A tyrosine on a surface loop marked one side of the binding site on the target, a DinB family protein from Alphaproteobacteria. The site also held a leucine among charged loop residues, a polar stretch of threonine and serine, and a partly hydrophobic helical surface.

Target sequence: MEADYFGQLARYNRWANARLYGAVAALPDEAYRRPIGLYFGSLHGTLNHLLGVDRLWLKRLTGEGEHPDRLDAIVHDNLHDLAQARVVEDERIIAVVSGYDASTLSRRHTYHTTSGQPQEQVLADILLHFFNHQTHHRSQAHTGLSIVTGAEPPSLDLLAFQRGAPAPDLSNLPD

Starting minibinder, 73 residues: MKLEDLTPEQKEELRYLIEQALERARAKQGYLNYAQQREIVEEVIREFFGLDSLTEKEIDFAILIFYEEYHGF

Computed backbone of the complex, before any changes:
């Protein structure tokens, strides 16, 4: 049951990112990069932060992959490359989470901080933080879309996902 | 002085100075985004060790230890 909820959150993450990136892809590049007072400045900074921190946590969870050394790192400067990396990462998140069962989720997981300090947390609590962090910064980006367009962006509501609302296919975004 | 040579007392002092500088900036300006906070933290670190005492990589690592990891990174 608990593993089932994290699987749903992983699929929701993919759906929400597809909706968000689809709307961002419709913007002029200037609007995408415009400093508009978000915590990470712009939509560009916020979407890069989301990918960077997801990679950091997946490295901590699996021991594999690469991650940035700064919270404000720009993982991919252009949107097309960032969107393709996002697609890969979202499928990787689903695959990793699908491998956890209830007994694994209740166990303590050991990882190291970026500077190499050992940490230990219950795996389910790591996943709660992981998906909560995504939602936190996605809502900053969602508000950022309203600011740059003057319009309501596509809904990122979990209930809309649960009711089968569609999302675009990011693999077809133009260069 | 190297970052690895700091005593526990010096580490605590540096954390306090960073916290104090950020609090003063928030009292004056209110909202600080990440870039603004990072600039303040960097300035405190450079002053603590002396100007030109640390490389850019050493400064980034100090920011990581004394600011980013302290805030959950």
């Amino acid at each position: 049951m608990e593993a089932d909820y994290f699987g749903q959150l992983a699929r929701y993450n993919r759906w929400a990112n597809a909706r968000l990136y689809g709307a961002v892809a419709a913007l002029p590049d200037e609007a995408y990069r415009r400093p508009i007072g978000l915590y990470f400045g712009s939509l560009h900074g916020t979407l890069n932060h989301l990918l960077g921190v997801d990679r950091l946590w997946l490295k901590r969870l699996t021991g594999e992959g690469e991650h940035p050394d700064r919270l404000d790192a720009i993982v991919h400067d252009n949107l097309h490359d960032l969107a393709q990396a996002r697609v890969v990462e979202d499928e990787r998140i689903i695959a990793v989470v699908s491998g956890y069962d209830a007994s694994t989720l209740s166990r303590r997981h050991t990882y190291h901080t970026t500077s190499g300090q050992p940490q230990e947390q219950v795996l389910a609590d790591i996943l709660l933080h992981f998906f909560n962090h995504q939602t936190h910064h996605r809502s900053q980006a969602h508000t950022g879309l309203s600011i740059v367009t003057g319009a309501e962006p596509p809904s990122l509501d979990l209930l809309a996902f649960q009711r089968g609302a569609p999302a675009p296919d990011l693999s077809n975004l133009p260069d | 002085m190297k970052l690895e040579d700091l005593t526990p007392e010096q580490k605590e002092e540096l954390r306090y100075l960073i916290e104090q500088a950020l609090e003063r900036a928030r009292a004056k300006q209110g909202y600080l985004n990440y870039a603004q906070q990072r600039e303040i933290v960097e300035e405190v670190i450079r002053e603590f060790f002396g100007l030109d005492s640390l490389t850019e990589k050493e400064i980034d690592f100090a920011i990581l230890i004394f600011y980013e990891e302290y805030h959950g990174f």

Nothing was measured in the laboratory; all structures and binding effects were computed. Each trial applied swaps to the baseline, the best binder up to that point.

Trial 1 made the swaps Y34F and R38Q in the binder's second helix. Binder Tyr34 shared a backbone hydrogen bond with target Tyr39 and lay against target Tyr39, Phe40, Leu71 and Asp72, while binder Arg38 sat beside the like-charged target Arg70. Predicted affinity fell. The phenylalanine kept the tyrosine's contacts and the glutamine hydrogen-bonded to target Asp72, but binder Glu68 lost its hold on target Leu71. That loss may have outweighed any relief of charge repulsion.

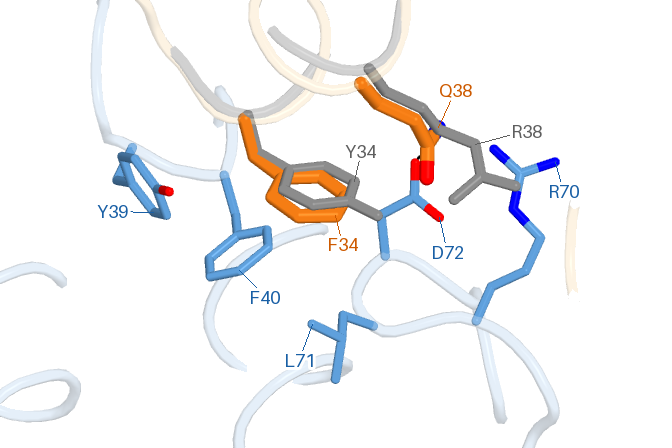
Y34F and R38Q near target Tyr39, Arg70 and Asp72, with old side chains gray, new ones orange and target residues blue. Throughout, dashed lines are the polar contacts of just the one model drawn; a bond that most other predictions lack is treated as absent in the text.

Trial 2 changed the third helix with D60N, I65V, E68D and H71G. Binder Asp60 grazed target Arg70, binder Ile65 grazed target Ser115, and binder His71 had no lasting partner. Binder Glu68 rested on target Leu71 and hydrogen-bonded to its backbone. The modelled interface improved, and all four swaps entered the baseline. The new Asn60 settled against target Arg70, while the shorter Asp68 stayed on target Leu71 without the hydrogen bond. Removing a negative charge near target Asp69 may have helped, but no swap could be credited alone.

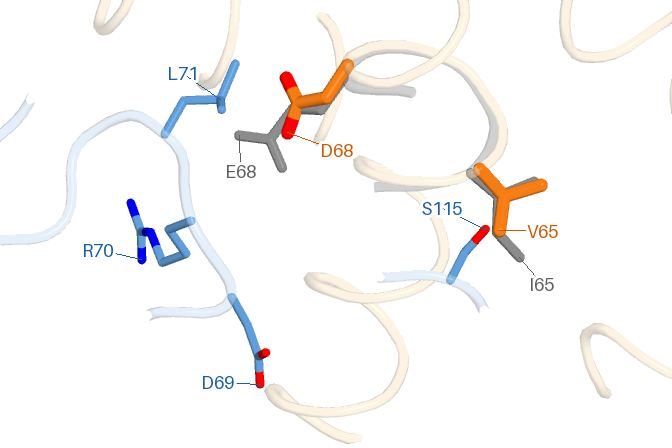
E68D and I65V beside target Asp69, Arg70, Leu71 and Ser115.

Trial 3 combined L32I, L64A, D68R and F73M. Binder Leu32 brushed target Tyr39, and binder Leu64 and Asp68 leaned on target Thr114 and Leu71, respectively. The binder's terminal Phe73 nestled against target Val53, Leu71 and His133, its backbone hydrogen-bonded to target Arg60. Predicted affinity fell sharply. The binder shifted, its Arg68 bonding to target Tyr39 and its Met73 only skimming target His133. Losing the ring's hydrophobic packing was one plausible cause, and the charge reversal another.

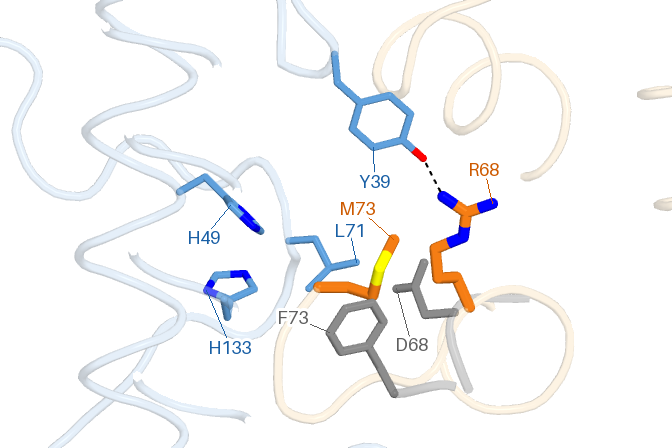
F73M and D68R near target Tyr39, Leu71 and His133, with the old binder laid onto the new pose.

Trial 4 introduced R38E, F61L, E69Q and F73H. Binder Arg38 adjoined target Arg70, binder Phe61 covered target Ser115, and binder Phe73 occupied the hydrophobic patch. Binder Glu69 hydrogen-bonded along target Thr113, Thr114 and Ser115. The modelled interface deteriorated badly. The binder could no longer be placed reliably, so there were no contacts to interpret, though a polar histidine may have suited the patch poorly.

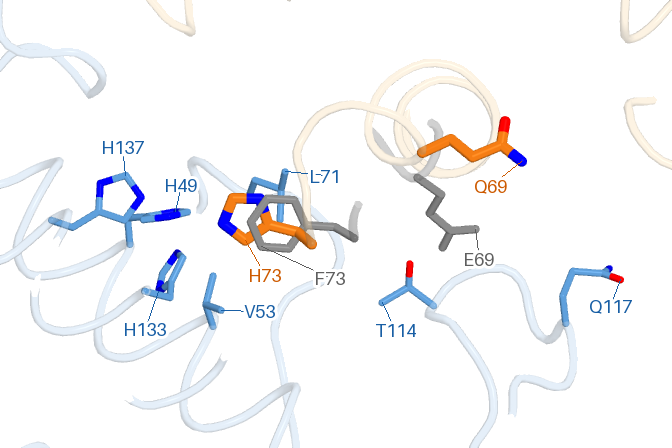
F73H and E69Q with target Val53, Leu71, Thr114 and His133.

Trial 5 paired L64M with E69D, where binder Leu64 touched target Thr114 and binder Glu69 bonded to the surrounding polar stretch. The result was a fall in predicted affinity. Methionine added contact with target Leu71, but aspartate made none of the glutamate's hydrogen bonds. Being one carbon shorter, it may have held a charge near the interface without reaching partners to satisfy it.

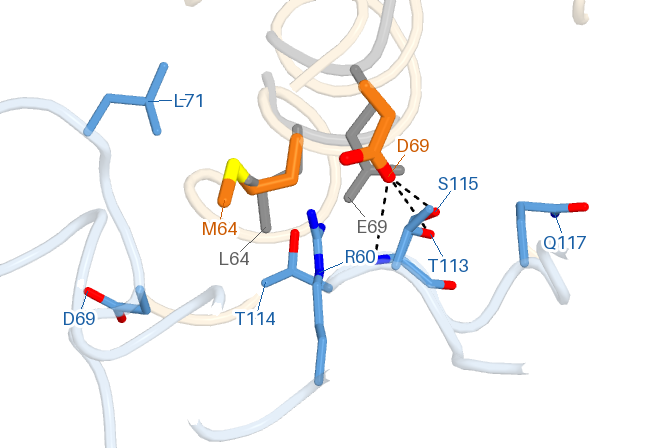
E69D and L64M near target Leu71, Thr113, Thr114 and Ser115.

Trial 6 tested Y31N, R38K, N60M and V65A. Binder Tyr31, in a loop, hydrogen-bonded to the backbone of target Gly37 and Tyr39. Binder Arg38 and Asn60 both met target Arg70, and binder Val65 grazed target Ser115. Predicted affinity dropped steeply. The new Lys38 formed a salt bridge with target Asp72, but binder Asn31 found no stable partner. Asparagine probably lacked the reach of tyrosine, although the other swaps may have shared the cost.

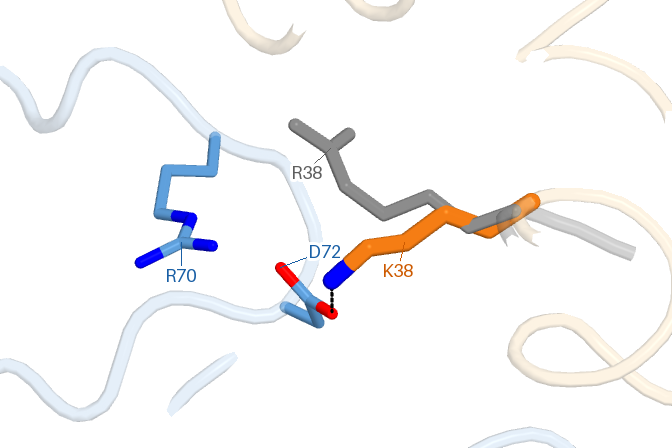
R38K beside target Arg70 and Asp72.

Trial 7 applied V65A and E69N, altering the valine next to target Ser115 and the glutamate bonded to target Thr113 through Ser115. Predicted affinity was essentially unchanged, and the baseline stayed. Both new side chains made only glancing contacts. Unless the alanine compensated, the glutamate's bonds were worth little overall, as often happens where water competes for the same groups.

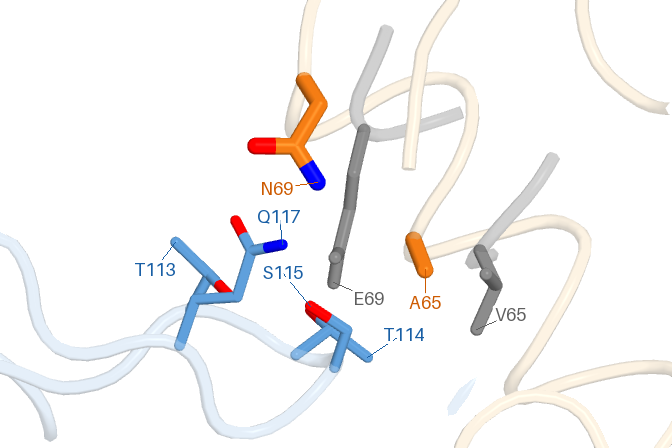
E69N and V65A with target Thr113, Thr114, Ser115 and Gln117.

Trial 8 brought together Y16R, E43A, E69N and F73V. Binder Tyr16 and Glu43 had no persistent target contacts, whereas binder Glu69 held the polar stretch and binder Phe73 the hydrophobic patch. A large deterioration of the modelled interface followed. The asparagine was disengaged, and the valine touched target Leu56 and Leu71 but not Val53 or His133. Since E69N had been tolerated in trial 7, the small valine seemed a likelier cause, though the first two swaps might have disturbed the binder's fold.

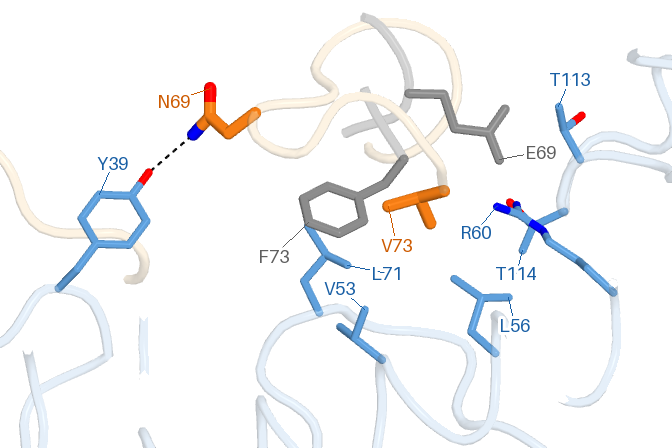
F73V and E69N near target Val53, Leu56, Leu71 and Thr113.

Trial 9 restored two starting residues through V65I and D68E. Binder Val65 lay at the edge of target Ser115, and binder Asp68 against target Leu71. Predicted affinity fell. The glutamate regained its hydrogen bond to the backbone of target Leu71, so the contacts did not explain the decline. The comparison did suggest that at least one of the shorter side chains had contributed in trial 2.

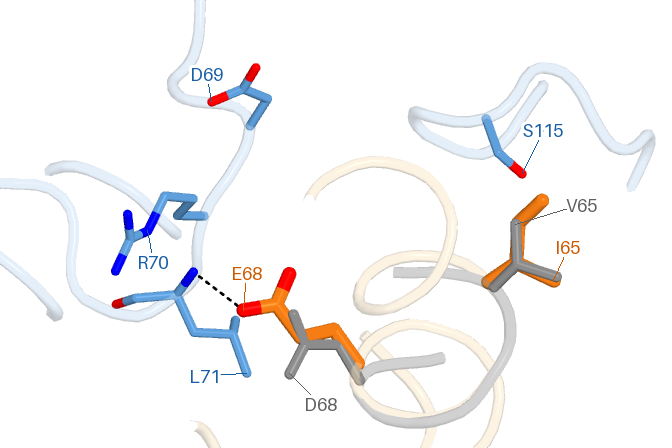
D68E and V65I beside target Leu71 and Ser115.

Trial 10 placed K11R and K28E in the first helix, where neither lysine made regular contact with the target. Predicted affinity rose, and both swaps joined the baseline. Binder Arg11 just reached target Ser115 and binder Glu28 stayed clear, so direct contacts offered little explanation. The new baseline's model also differed elsewhere: binder Arg38 formed a salt bridge with target Asp72, binder Asp68 formed one with target Arg60, and binder Glu69 bonded only to target Ser115.

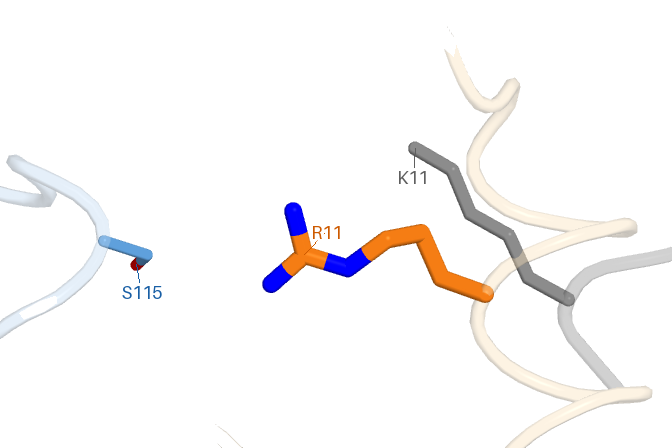
K11R near target Ser115.

Trial 11 repeated L64M and E69D on this baseline, in which binder Leu64 contacted target Asp69, Leu71 and Thr114, and binder Glu69 held target Ser115. The modelled interface deteriorated severely. Methionine lay against target Arg70, Leu71 and Thr114, aspartate lost touch with the target, and binder Gln37, Asn60 and Val65 each gave up some packing. An unpartnered charge was again a possible cause.

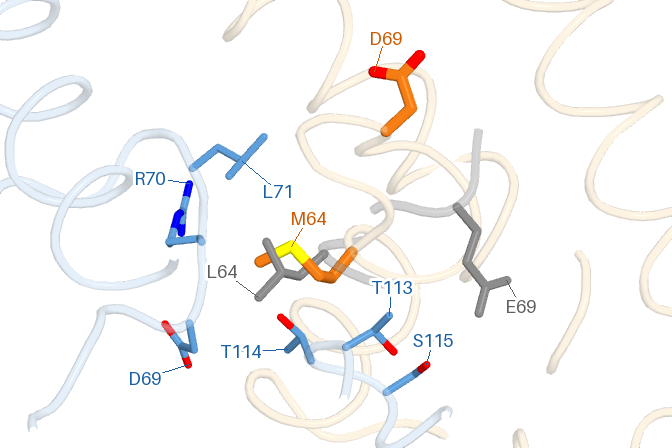
L64M and E69D with target Asp69, Arg70, Leu71, Thr114 and Ser115.

Trial 12 comprised Y31F, Q37N, F61K and F73W. Binder Tyr31 and Gln37 both hydrogen-bonded to target Tyr39, binder Phe61 covered target Thr114 and Ser115, and binder Phe73 now sat on target Leu56, Arg60 and Leu71. Predicted affinity went down. Tryptophan fitted against target Val53, Leu56 and Leu71, but lysine kept only target Thr114, and both bonds to target Tyr39 vanished. The missing hydroxyl and shortened amide plausibly loosened the grip on that loop.

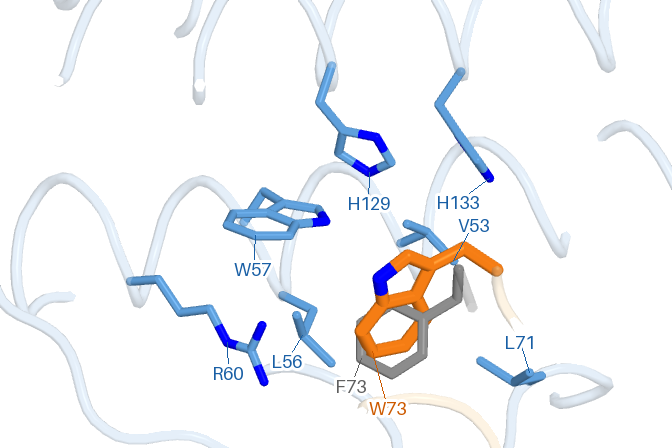
F73W among target Val53, Leu56, Arg60 and Leu71.

Trial 13 used I40V and F73L. Binder Ile40 had no steady partner, while binder Phe73 filled the hydrophobic patch and bonded through its backbone to target His129. Predicted affinity held about level, and neither swap was kept. Leucine still met target Leu56 and Leu71, with its backbone bond moving to target His133. A sizeable aliphatic side chain could apparently stand in for the ring.

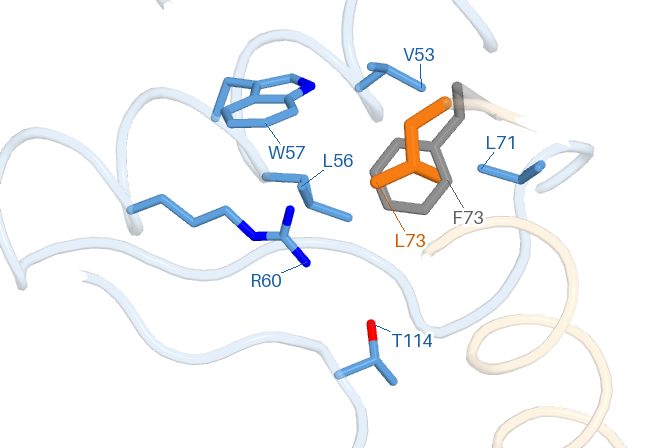
F73L beside target Leu56, Arg60 and Leu71.

Trial 14 made the swaps Y34F, Q37S, E56M and K57R. Binder Tyr34 and Gln37 both engaged target Tyr39, binder Lys57 brushed target Asp69, and binder Glu56 had no lasting contact. The modelled interface deteriorated. Phenylalanine again preserved the tyrosine's contacts, but the other new residues made none, and binder Tyr31 and Asn60 lost their hydrogen bonds to the target. Serine was probably too short for target Tyr39, though Y34F, shared with trial 1, also remained suspect.

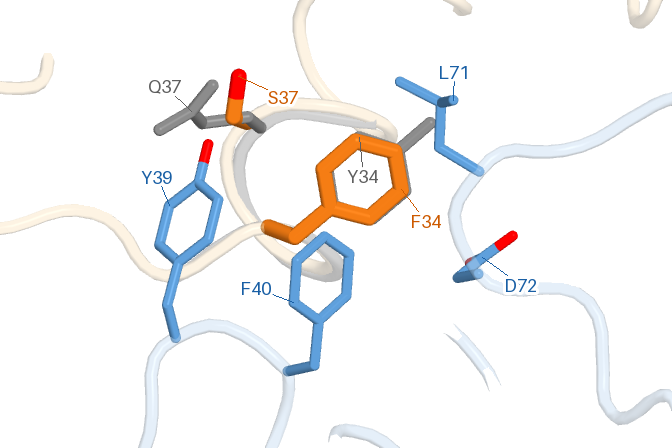
Y34F and Q37S near target Tyr39, Phe40, Leu71 and Asp72.

Trial 15 introduced R11N, Y34N, F61N and D68S. Binder Arg11 grazed target Ser115, binder Tyr34 spanned the loops bearing target Tyr39 and Leu71, and binder Phe61 covered the polar stretch. Binder Asp68 paired with target Arg60 and hydrogen-bonded to target Thr114. Predicted affinity plunged. No dependable binding arrangement emerged, perhaps because small polar residues could not replace both the aromatic surfaces and the salt bridge.

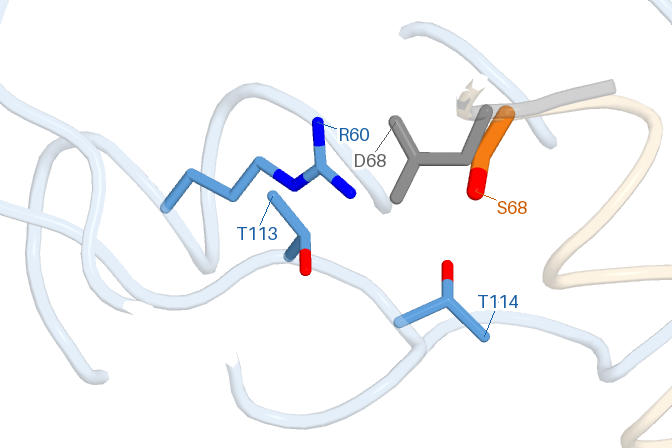
D68S near target Arg60, Thr113 and Thr114, with the variant laid onto the earlier design's pose.

Trial 16 joined L64M to F73L. Binder Leu64 touched target Asp69, Leu71 and Thr114, and binder Phe73 touched target Leu56, Arg60 and Leu71. There was little change in predicted affinity, so the baseline stood. Methionine kept the same partners, and the new leucine retained both target leucines. This tolerance pointed to E69D as the likelier liability in trials 5 and 11.

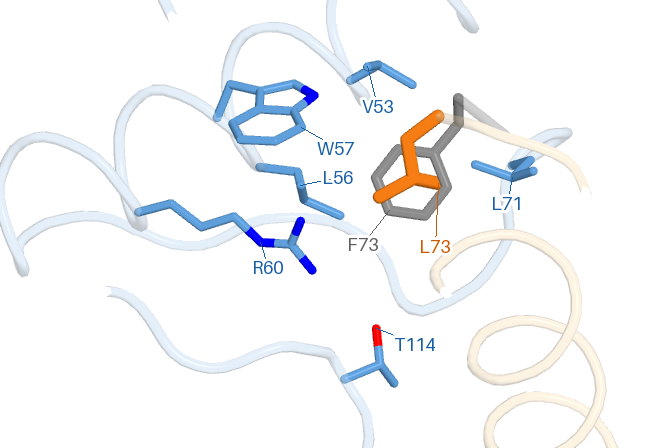
F73L with target Val53, Leu56, Arg60 and Leu71.

The best design overall was the baseline from trial 10, carrying K11R, K28E, D60N, I65V, E68D and H71G. Its predicted affinity was far above that of the start, and its interface was modelled with confidence.

Final sequence: MKLEDLTPEQREELRYLIEQALERARAEQGYLNYAQQREIVEEVIREFFGLDSLTEKEINFAILVFYDEYGGF

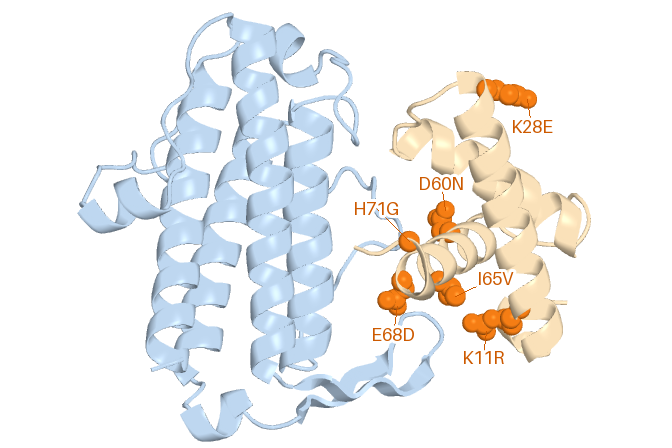
The final complex, with the target pale blue, the binder pale orange and side chains that differ from the start as orange spheres.

The predictions favored a binder that held the target's Tyr39 loop with tyrosines at positions 31 and 34 and a glutamine at 37, although these were only ever changed alongside other residues. The patch around target Leu56 and Leu71 suited a substantial hydrophobic side chain at binder position 73, either phenylalanine or leucine, and binder position 64 accepted leucine or methionine. Along the rest of the third helix, the favored design set Asn60 against target Asp69 and Arg70, Phe61 and Val65 over target Thr114 and Ser115, and Asp68 between target Arg60 and Thr114. Binder Arg11 and Glu28 helped as a pair, for reasons the contacts left open.

The models disfavored aspartate at binder position 69, where glutamate served and asparagine appeared tolerable, and the joint return to isoleucine and glutamate at 65 and 68. They also weighed heavily against combinations that replaced the binder's interface aromatics with small or polar residues. A new hydrogen bond or salt bridge did not by itself signal higher predicted affinity.